# Shaping a nanobody interface with a carboxypeptidase-like protein

The target is a carboxypeptidase-like protein from Marinilabiliaceae.

Target sequence: MKTFVLSIALVTFSFINTFAGTENPGEPAAVNTCISGIIIDQNTGEALTGVEVKLNGSETKTYTDFDGKFVFNQVKPGKYSVEANIISYQPIVRSVSVNPNELHALNLQLNNVGEE

Starting nanobody, numbered sequentially: QVQLVESGGGLVQAGGSLKVSCAASGRNLSIYPFAWFRQAPGKEREFVSGITQVGITRYADSVKGRFTISRDNTKNTVSLQMDSLKPEDTAVYYCAATNDVESLLSREEYIEYWGQGTQVTVSS

Here is the predicted structure of the unmutated complex.
Amino acid sequence: MKTFVLSIALVTFSFINTFAGTENPGEPAAVNTCISGIIIDQNTGEALTGVEVKLNGSETKTYTDFDGKFVFNQVKPGKYSVEANIISYQPIVRSVSVNPNELHALNLQLNNVGEE
Amino acid sequence: QVQLVESGGGLVQAGGSLKVSCAASGRNLSIYPFAWFRQAPGKEREFVSGITQVGITRYADSVKGRFTISRDNTKNTVSLQMDSLKPEDTAVYYCAATNDVESLLSREEYIEYWGQGTQVTVSS
Repeated sequence: MKTFVLSIALVTFSFINTFAGTENPGEPAAVNTCISGIIIDQNTGEALTGVEVKLNGSETKTYTDFDGKFVFNQVKPGKYSVEANIISYQPIVRSVSVNPNELHALNLQLNNVGEE
Repeated sequence: QVQLVESGGGLVQAGGSLKVSCAASGRNLSIYPFAWFRQAPGKEREFVSGITQVGITRYADSVKGRFTISRDNTKNTVSLQMDSLKPEDTAVYYCAATNDVESLLSREEYIEYWGQGTQVTVSS
């Protein structure tokens, strides 16, 4: 029984106004959201501090804190890649589709490359 | 395994306040995002609020400004303070958690662990 829901939403607002810049004072919803997460060693479960985390598509990067946590604020809806990299670990890249008003929480587990 | 046990439900008059709590047990609870869902009679279960591992929160439009979610990692609890309650808030409230790689807490299909639910009834 599939309810084929068409309320797909036609949010089109049928306004064919093409000047996006005319006036949007307070019209944009609070649509930017965050991507956050934790990065741990896959084998030991320990939090990984200082991991460089890049959000492709927005030229931003951050680093994990002592608890392995990272946050990207004010992320516009769209498709992104989250790339985590630190010495001695295989880099990981993860696709994420950012939707308005949703929580995007990641749990990234890095594998030690075993060098040496 | 994560186990979730809700408490704090009950009967309250419209306009009143109530706090529901979720006690979580298991390993590595700090890596889990948590959410509250609710299900009213005859309706589908719906997202109410969520909180990430780093404390970022989101609310359904119907409760925004009236409900506040919080977590205490020292006590492994997640709470939902509900103010200005309306009869429409009557429902069974469920605590939820997921450890999925990309957690969309507002989407029921991403939820891995559910509590048993606690009834909240708001009389008019």

All structures and outcomes here are computed predictions, untested by experiment.

## CDR2

V54Y is likely a setback. In the starting binder, V54 rests against the target's S36, K69 and V71. With tyrosine there, the model finds no reliable binding arrangement, which suggests that a large ring fits poorly on this patch.

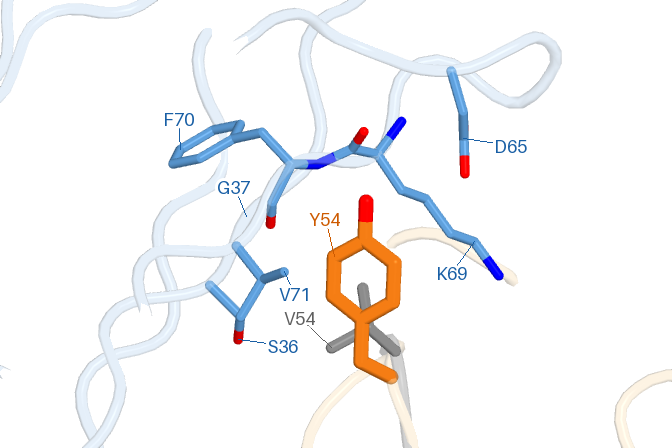
V54Y near target S36, K69 and V71, with the old side chain in gray, the new one in orange and target residues in blue. Throughout, dashed lines are the polar contacts of just the one model drawn; a bond that most other predictions lack is treated as absent in the text.

With T52Y/V54H/R58Q, the binder's predicted hold loosens greatly. Binder T52 originally lies against target L103 and A105, and binder R58 against target N101 and L103. The mutant has no dependable placement. Two new rings may crowd the interface, but the three effects cannot be separated.

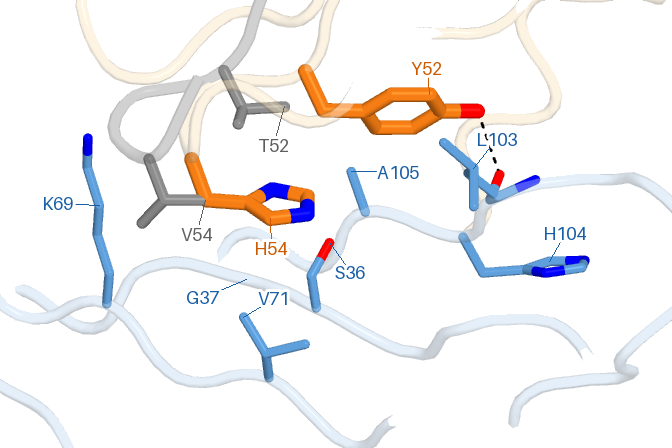
V54H and T52Y near target S36, K69, V71, L103 and A105.

## CDR3 and its neighboring loops

Were the binder to take on E102V, the predicted result would be better binding. Its glutamate lies against the target's nonpolar V96 and L106. Valine keeps the V96 contact, and binder S103 now packs against target A105. The gain plausibly comes from removing a charge from hydrophobic surroundings. This mutant becomes the best design so far.

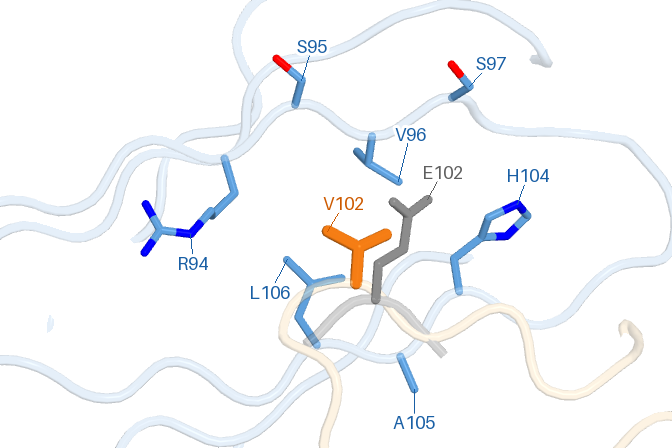
E102V near target R94, V96 and L106.

When G50T is modeled on that design, the complex is destabilized. Binder G50 only grazes target L103, whereas threonine packs against it, as binder I56 now does too. However, binder L105 loses its own contact with L103, and binder S103 its packing with target A105. The added bulk may displace CDR3, so glycine stays.

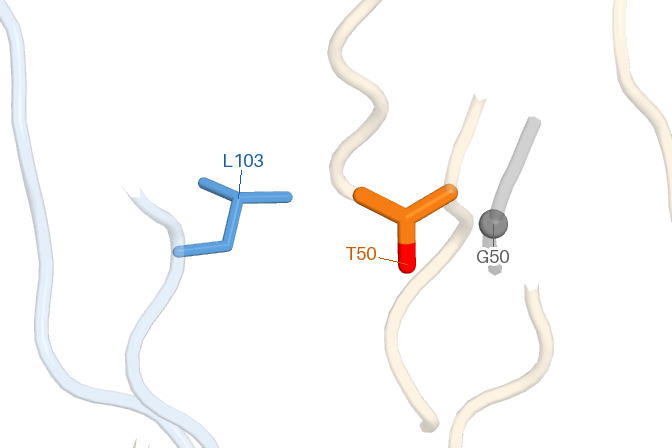
G50T beside target L103.

Upon N28T, the complex is predicted to form about as readily. In CDR1, N28 only brushes target G45, and threonine makes no lasting contact. Binder S106 gains a hydrogen bond to target E102, while binder S103 loses its packing with target A105. Position 28 appears peripheral, and the mutation is not kept.

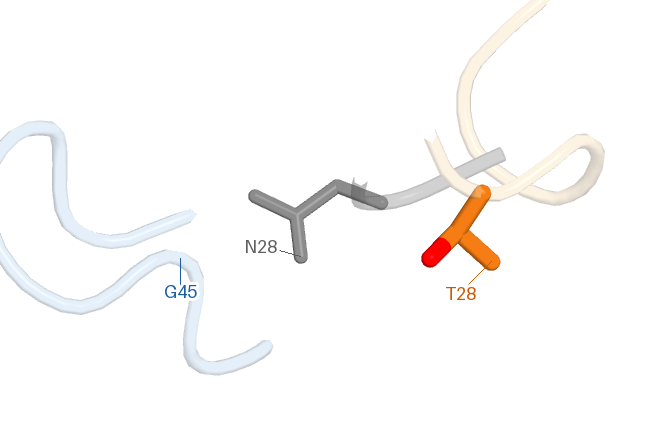
N28T near target G45.

## CDR3 along the target strand

D100E/V101S/L104R is likely an improvement. Binder residue 100 makes only glancing contact with target N107, before and after. Serine at 101 gives up valine's packing against target R94 but keeps the backbone hydrogen bond with N107. Arginine at 104 touches target H104, as leucine did, and adds a salt bridge to target E102.

Binder L105 also gains a backbone hydrogen bond with target L103, extending the pairing between the chains, although binder S103 stops packing against target A105. Charge complementarity and longer pairing may both help, but this comparison cannot divide the credit. All three mutations join E102V in the best design so far.

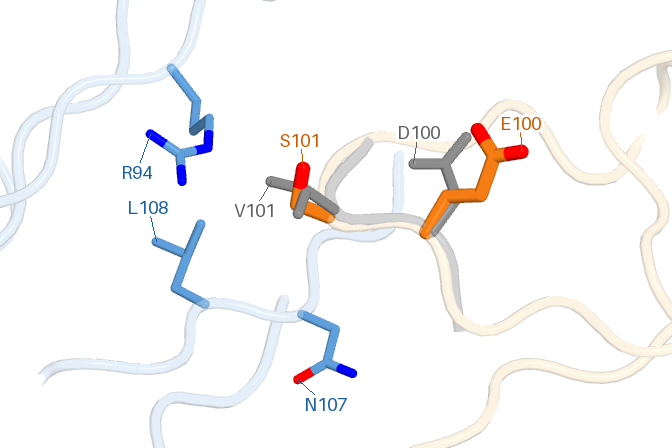
V101S and D100E near target R94, N107 and L108.

With T52P/N99S/L105K, the modeled hold loosens sharply, and no credible arrangement emerges. The mutations replace two binder residues that rest on target L103, namely T52 and L105, as well as N99, which hydrogen bonds to target N107. Proline restricts the backbone and lysine brings charge to a nonpolar contact, so several causes are possible.

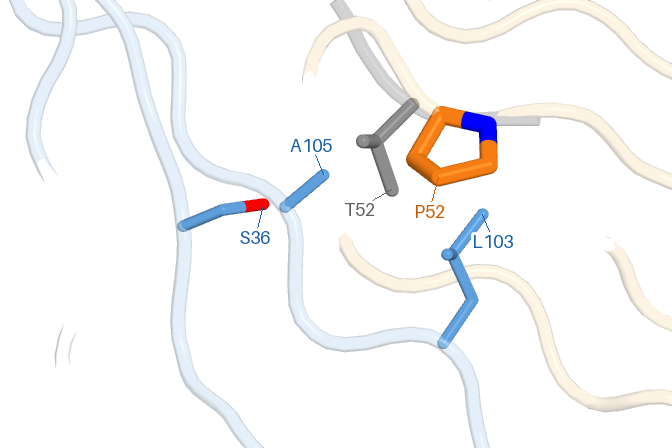
T52P near target S36, L103 and A105.

Were the binder to take on S103V, binding would be expected to weaken. Serine bonds to the backbone of target A105 through both its own backbone and its hydroxyl. Valine keeps only the backbone link, and binder R104 loses contact with target H104. The hydroxyl seems to help secure the paired strands, and serine stays.

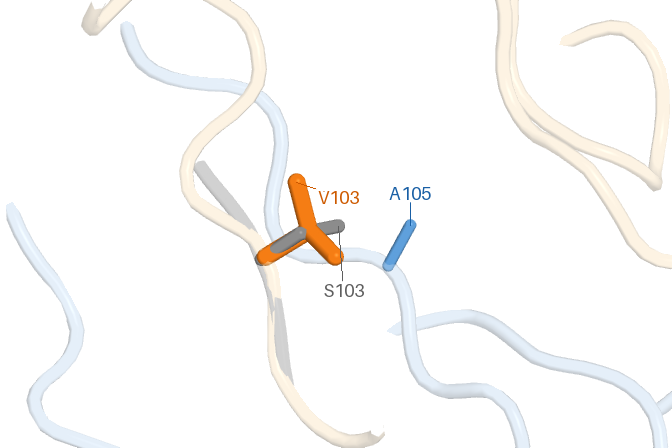
S103V beside target A105.

When S101G is modeled, the complex is strongly destabilized. The backbone bond with target N107 survives, but binder S103 loses its side-chain bond to target A105, and binder R104 its contact with target H104. Glycine may leave the loop too flexible to position its neighbors, so it is not adopted.

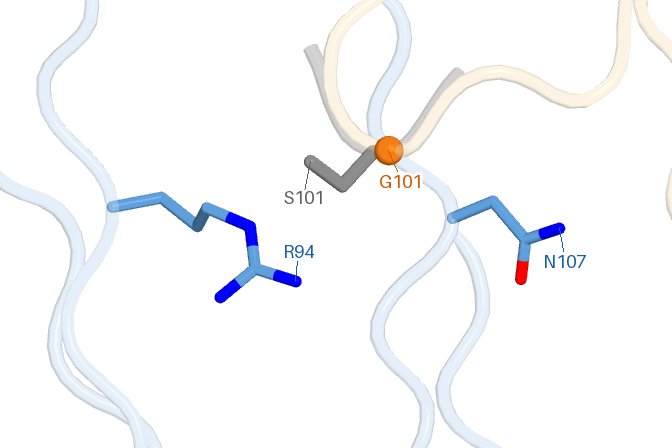
S101G near target R94 and N107.

## CDR1 and the surface around target N107

Upon N28S/I31M/P33L, the complex is predicted to form far less readily. Serine at 28 loses the faint contacts with target I40 and G45. Methionine at 31 retains isoleucine's packing against target I38 and I40, adding packing and a backbone hydrogen bond with N107. Leucine at 33 touches target A105, as proline did.

Elsewhere, binder Q53 gains a bond to N107, binder N99 bonds to it through the backbone instead of the side chain, and binder V54 trades target S36 and V71 for G37. A larger CDR1 may shift CDR2 off its patch, though no single mutation can be blamed. None is kept.

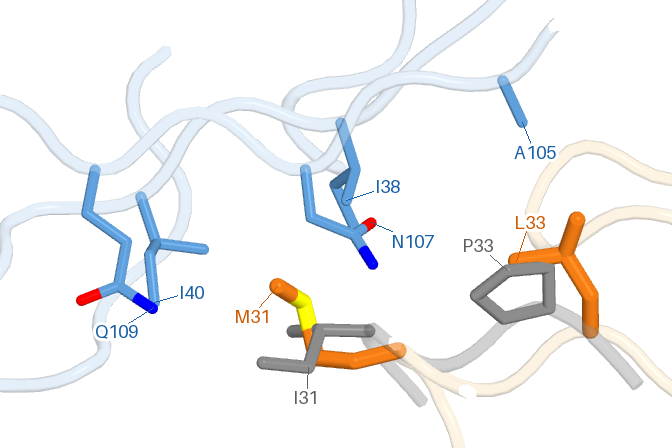
I31M and P33L near target I38, I40, A105 and N107.

S101V, which restores the original residue, is likely a setback. Valine regains its packing against target R94 and keeps the backbone bond with N107, but the binder loses the S103 hydroxyl bond to target A105 and the R104 contact with target H104. This reversal isolates one part of the earlier triple mutant: in this setting serine is preferable, perhaps because it better supports the loop's shape.

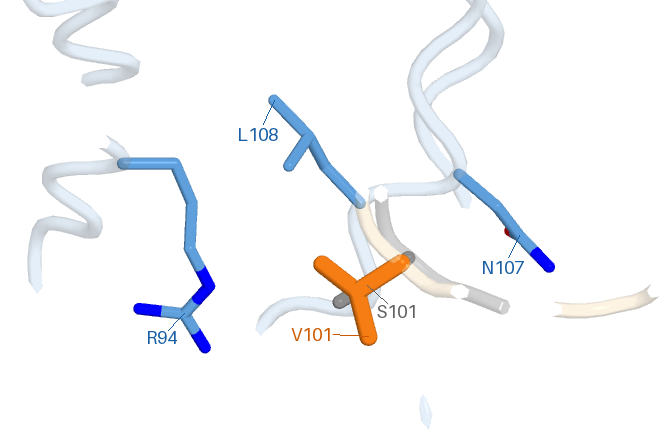
S101V near target R94 and N107, with the old binder overlaid on the new pose.

With S101N, the predicted hold loosens greatly. Asparagine hydrogen bonds to target R94, but its backbone bond with N107 disappears, as does the one between binder L105 and target L103. Polarity alone is apparently not enough. Serine may be small enough to preserve the pairing without being as flexible as glycine, and it remains in place.

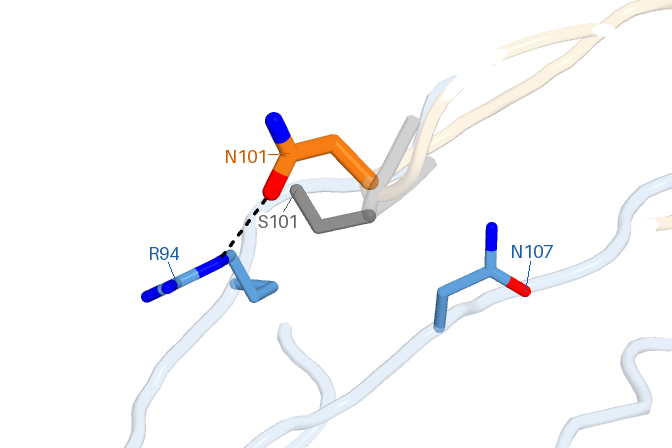
S101N near target R94 and N107.

Were the binder to take on I31N/P33I/S101K, a large loss of binding would be expected. The model cannot place this mutant with confidence. Asparagine replaces the binder's hydrophobic partner for target I38 and I40, isoleucine replaces the proline against target A105, and lysine brings positive charge near target R94. Any of these could contribute, and none is retained.

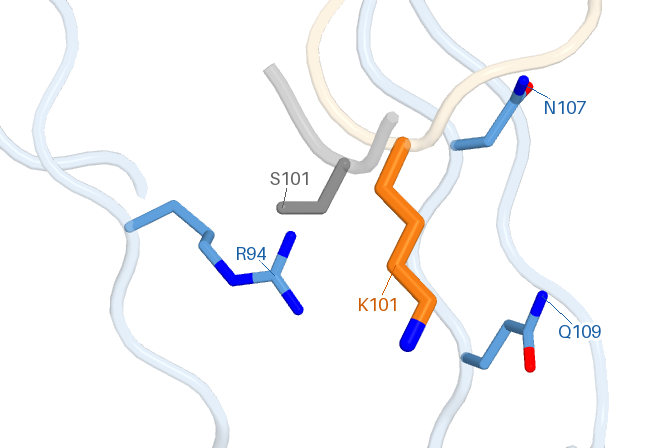
S101K near target R94, N107 and Q109.

When I31V/S106L/R107I is modeled, the complex is greatly destabilized. Valine at 31 still covers target I38 and I40 and adds contacts with N107, while leucine at 106 turns a marginal contact into packing against target E102 and L103. Isoleucine at 107, however, loses arginine's salt bridge to E102 and scarcely reaches it.

Binder N28 gains packing with target I40, but binder R58, N99 and R104 lose contacts with target N101, N107 and H104, respectively. Nonpolar packing may be a poor substitute for the charge pair, although the mutations are not tested separately. All three are dropped.

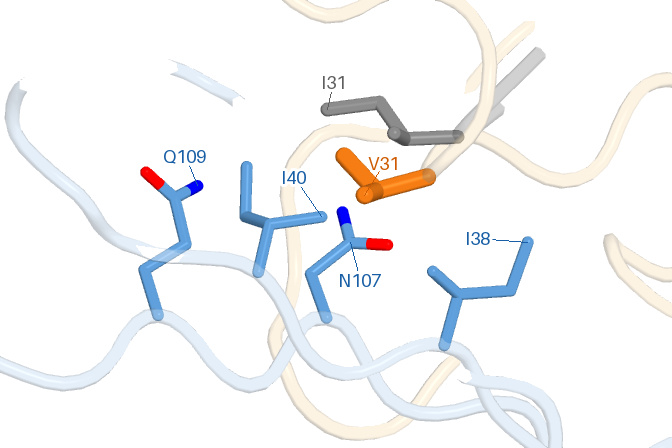
I31V near target I38, I40 and N107.

## The CDR3 contacts at target N107 and A105

Upon N99D, the complex is predicted to form far more readily. Binder N99 hydrogen bonds to target N107 through its side chain, whereas aspartate does so through its backbone. Binder I31 gains packing against N107, and binder I56 loses contact with target V71. These modest shifts do not explain so large a gain. The mutant becomes the best design so far.

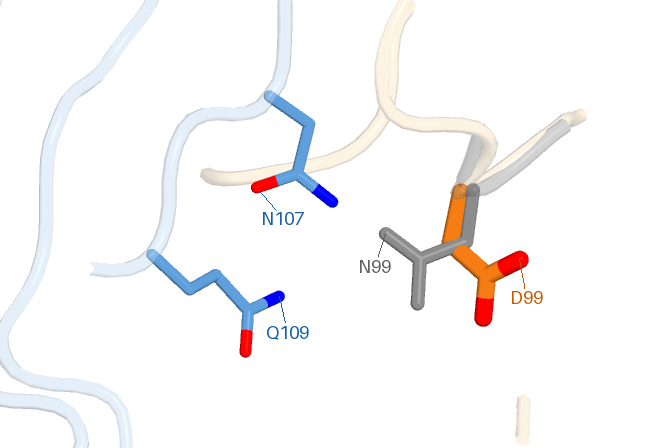
N99D near target N107 and Q109.

S103V, now made alongside D99, is likely a setback. Valine keeps the backbone bond with target A105 and this time packs against it, but it cannot supply serine's hydroxyl bond. The same outcome in two backgrounds suggests that this bond is worth more than the added packing.

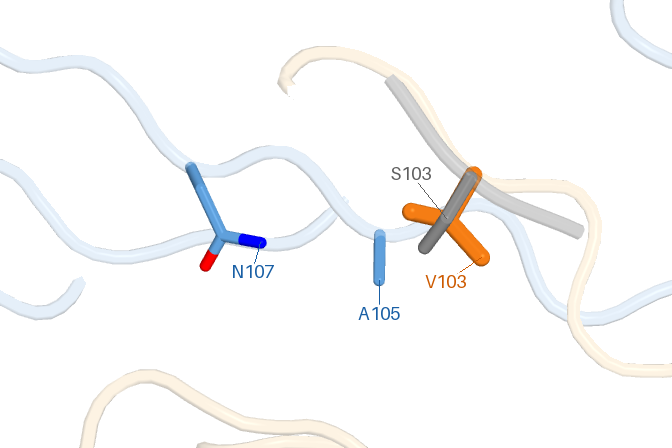
S103V near target A105 and N107.

## The complete interface

The best design overall carries N99D/D100E/V101S/E102V/L104R. It is predicted to bind far better than the starting nanobody, with a confidently modeled interface.

Final sequence: QVQLVESGGGLVQAGGSLKVSCAASGRNLSIYPFAWFRQAPGKEREFVSGITQVGITRYADSVKGRFTISRDNTKNTVSLQMDSLKPEDTAVYYCAATDESVSRLSREEYIEYWGQGTQVTVSS

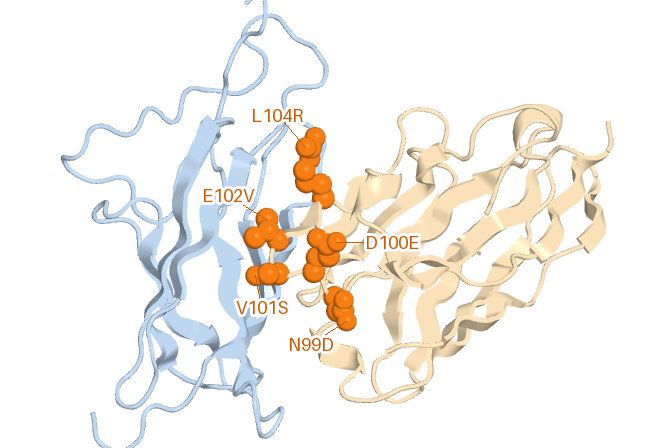
The final complex, with the target in pale blue, the binder in pale orange and the side chains that differ from the start as orange spheres.

The predictions favor a CDR3 that pairs along the target, with binder residues 101, 103 and 105 making backbone hydrogen bonds to target N107, A105 and L103. Serine is preferred at binder positions 101 and 103, where it bonds to target R94 and the A105 backbone, respectively. Aspartate is favored at 99, and nonpolar valine at 102, against target R94, V96 and L106. Arginine at 104 complements target E102, though its individual contribution is untested.

Around this core, the favored binder keeps hydrophobic I31 against target I38 and I40, compact P33 and T52 against A105, and V54 against S36, K69 and V71. The predictions argue against added bulk at binder positions 50 and 54, valine at 103, and glycine, valine or asparagine at 101. Above all, they discourage gaining a local contact at the expense of the hydrogen bonds along CDR3.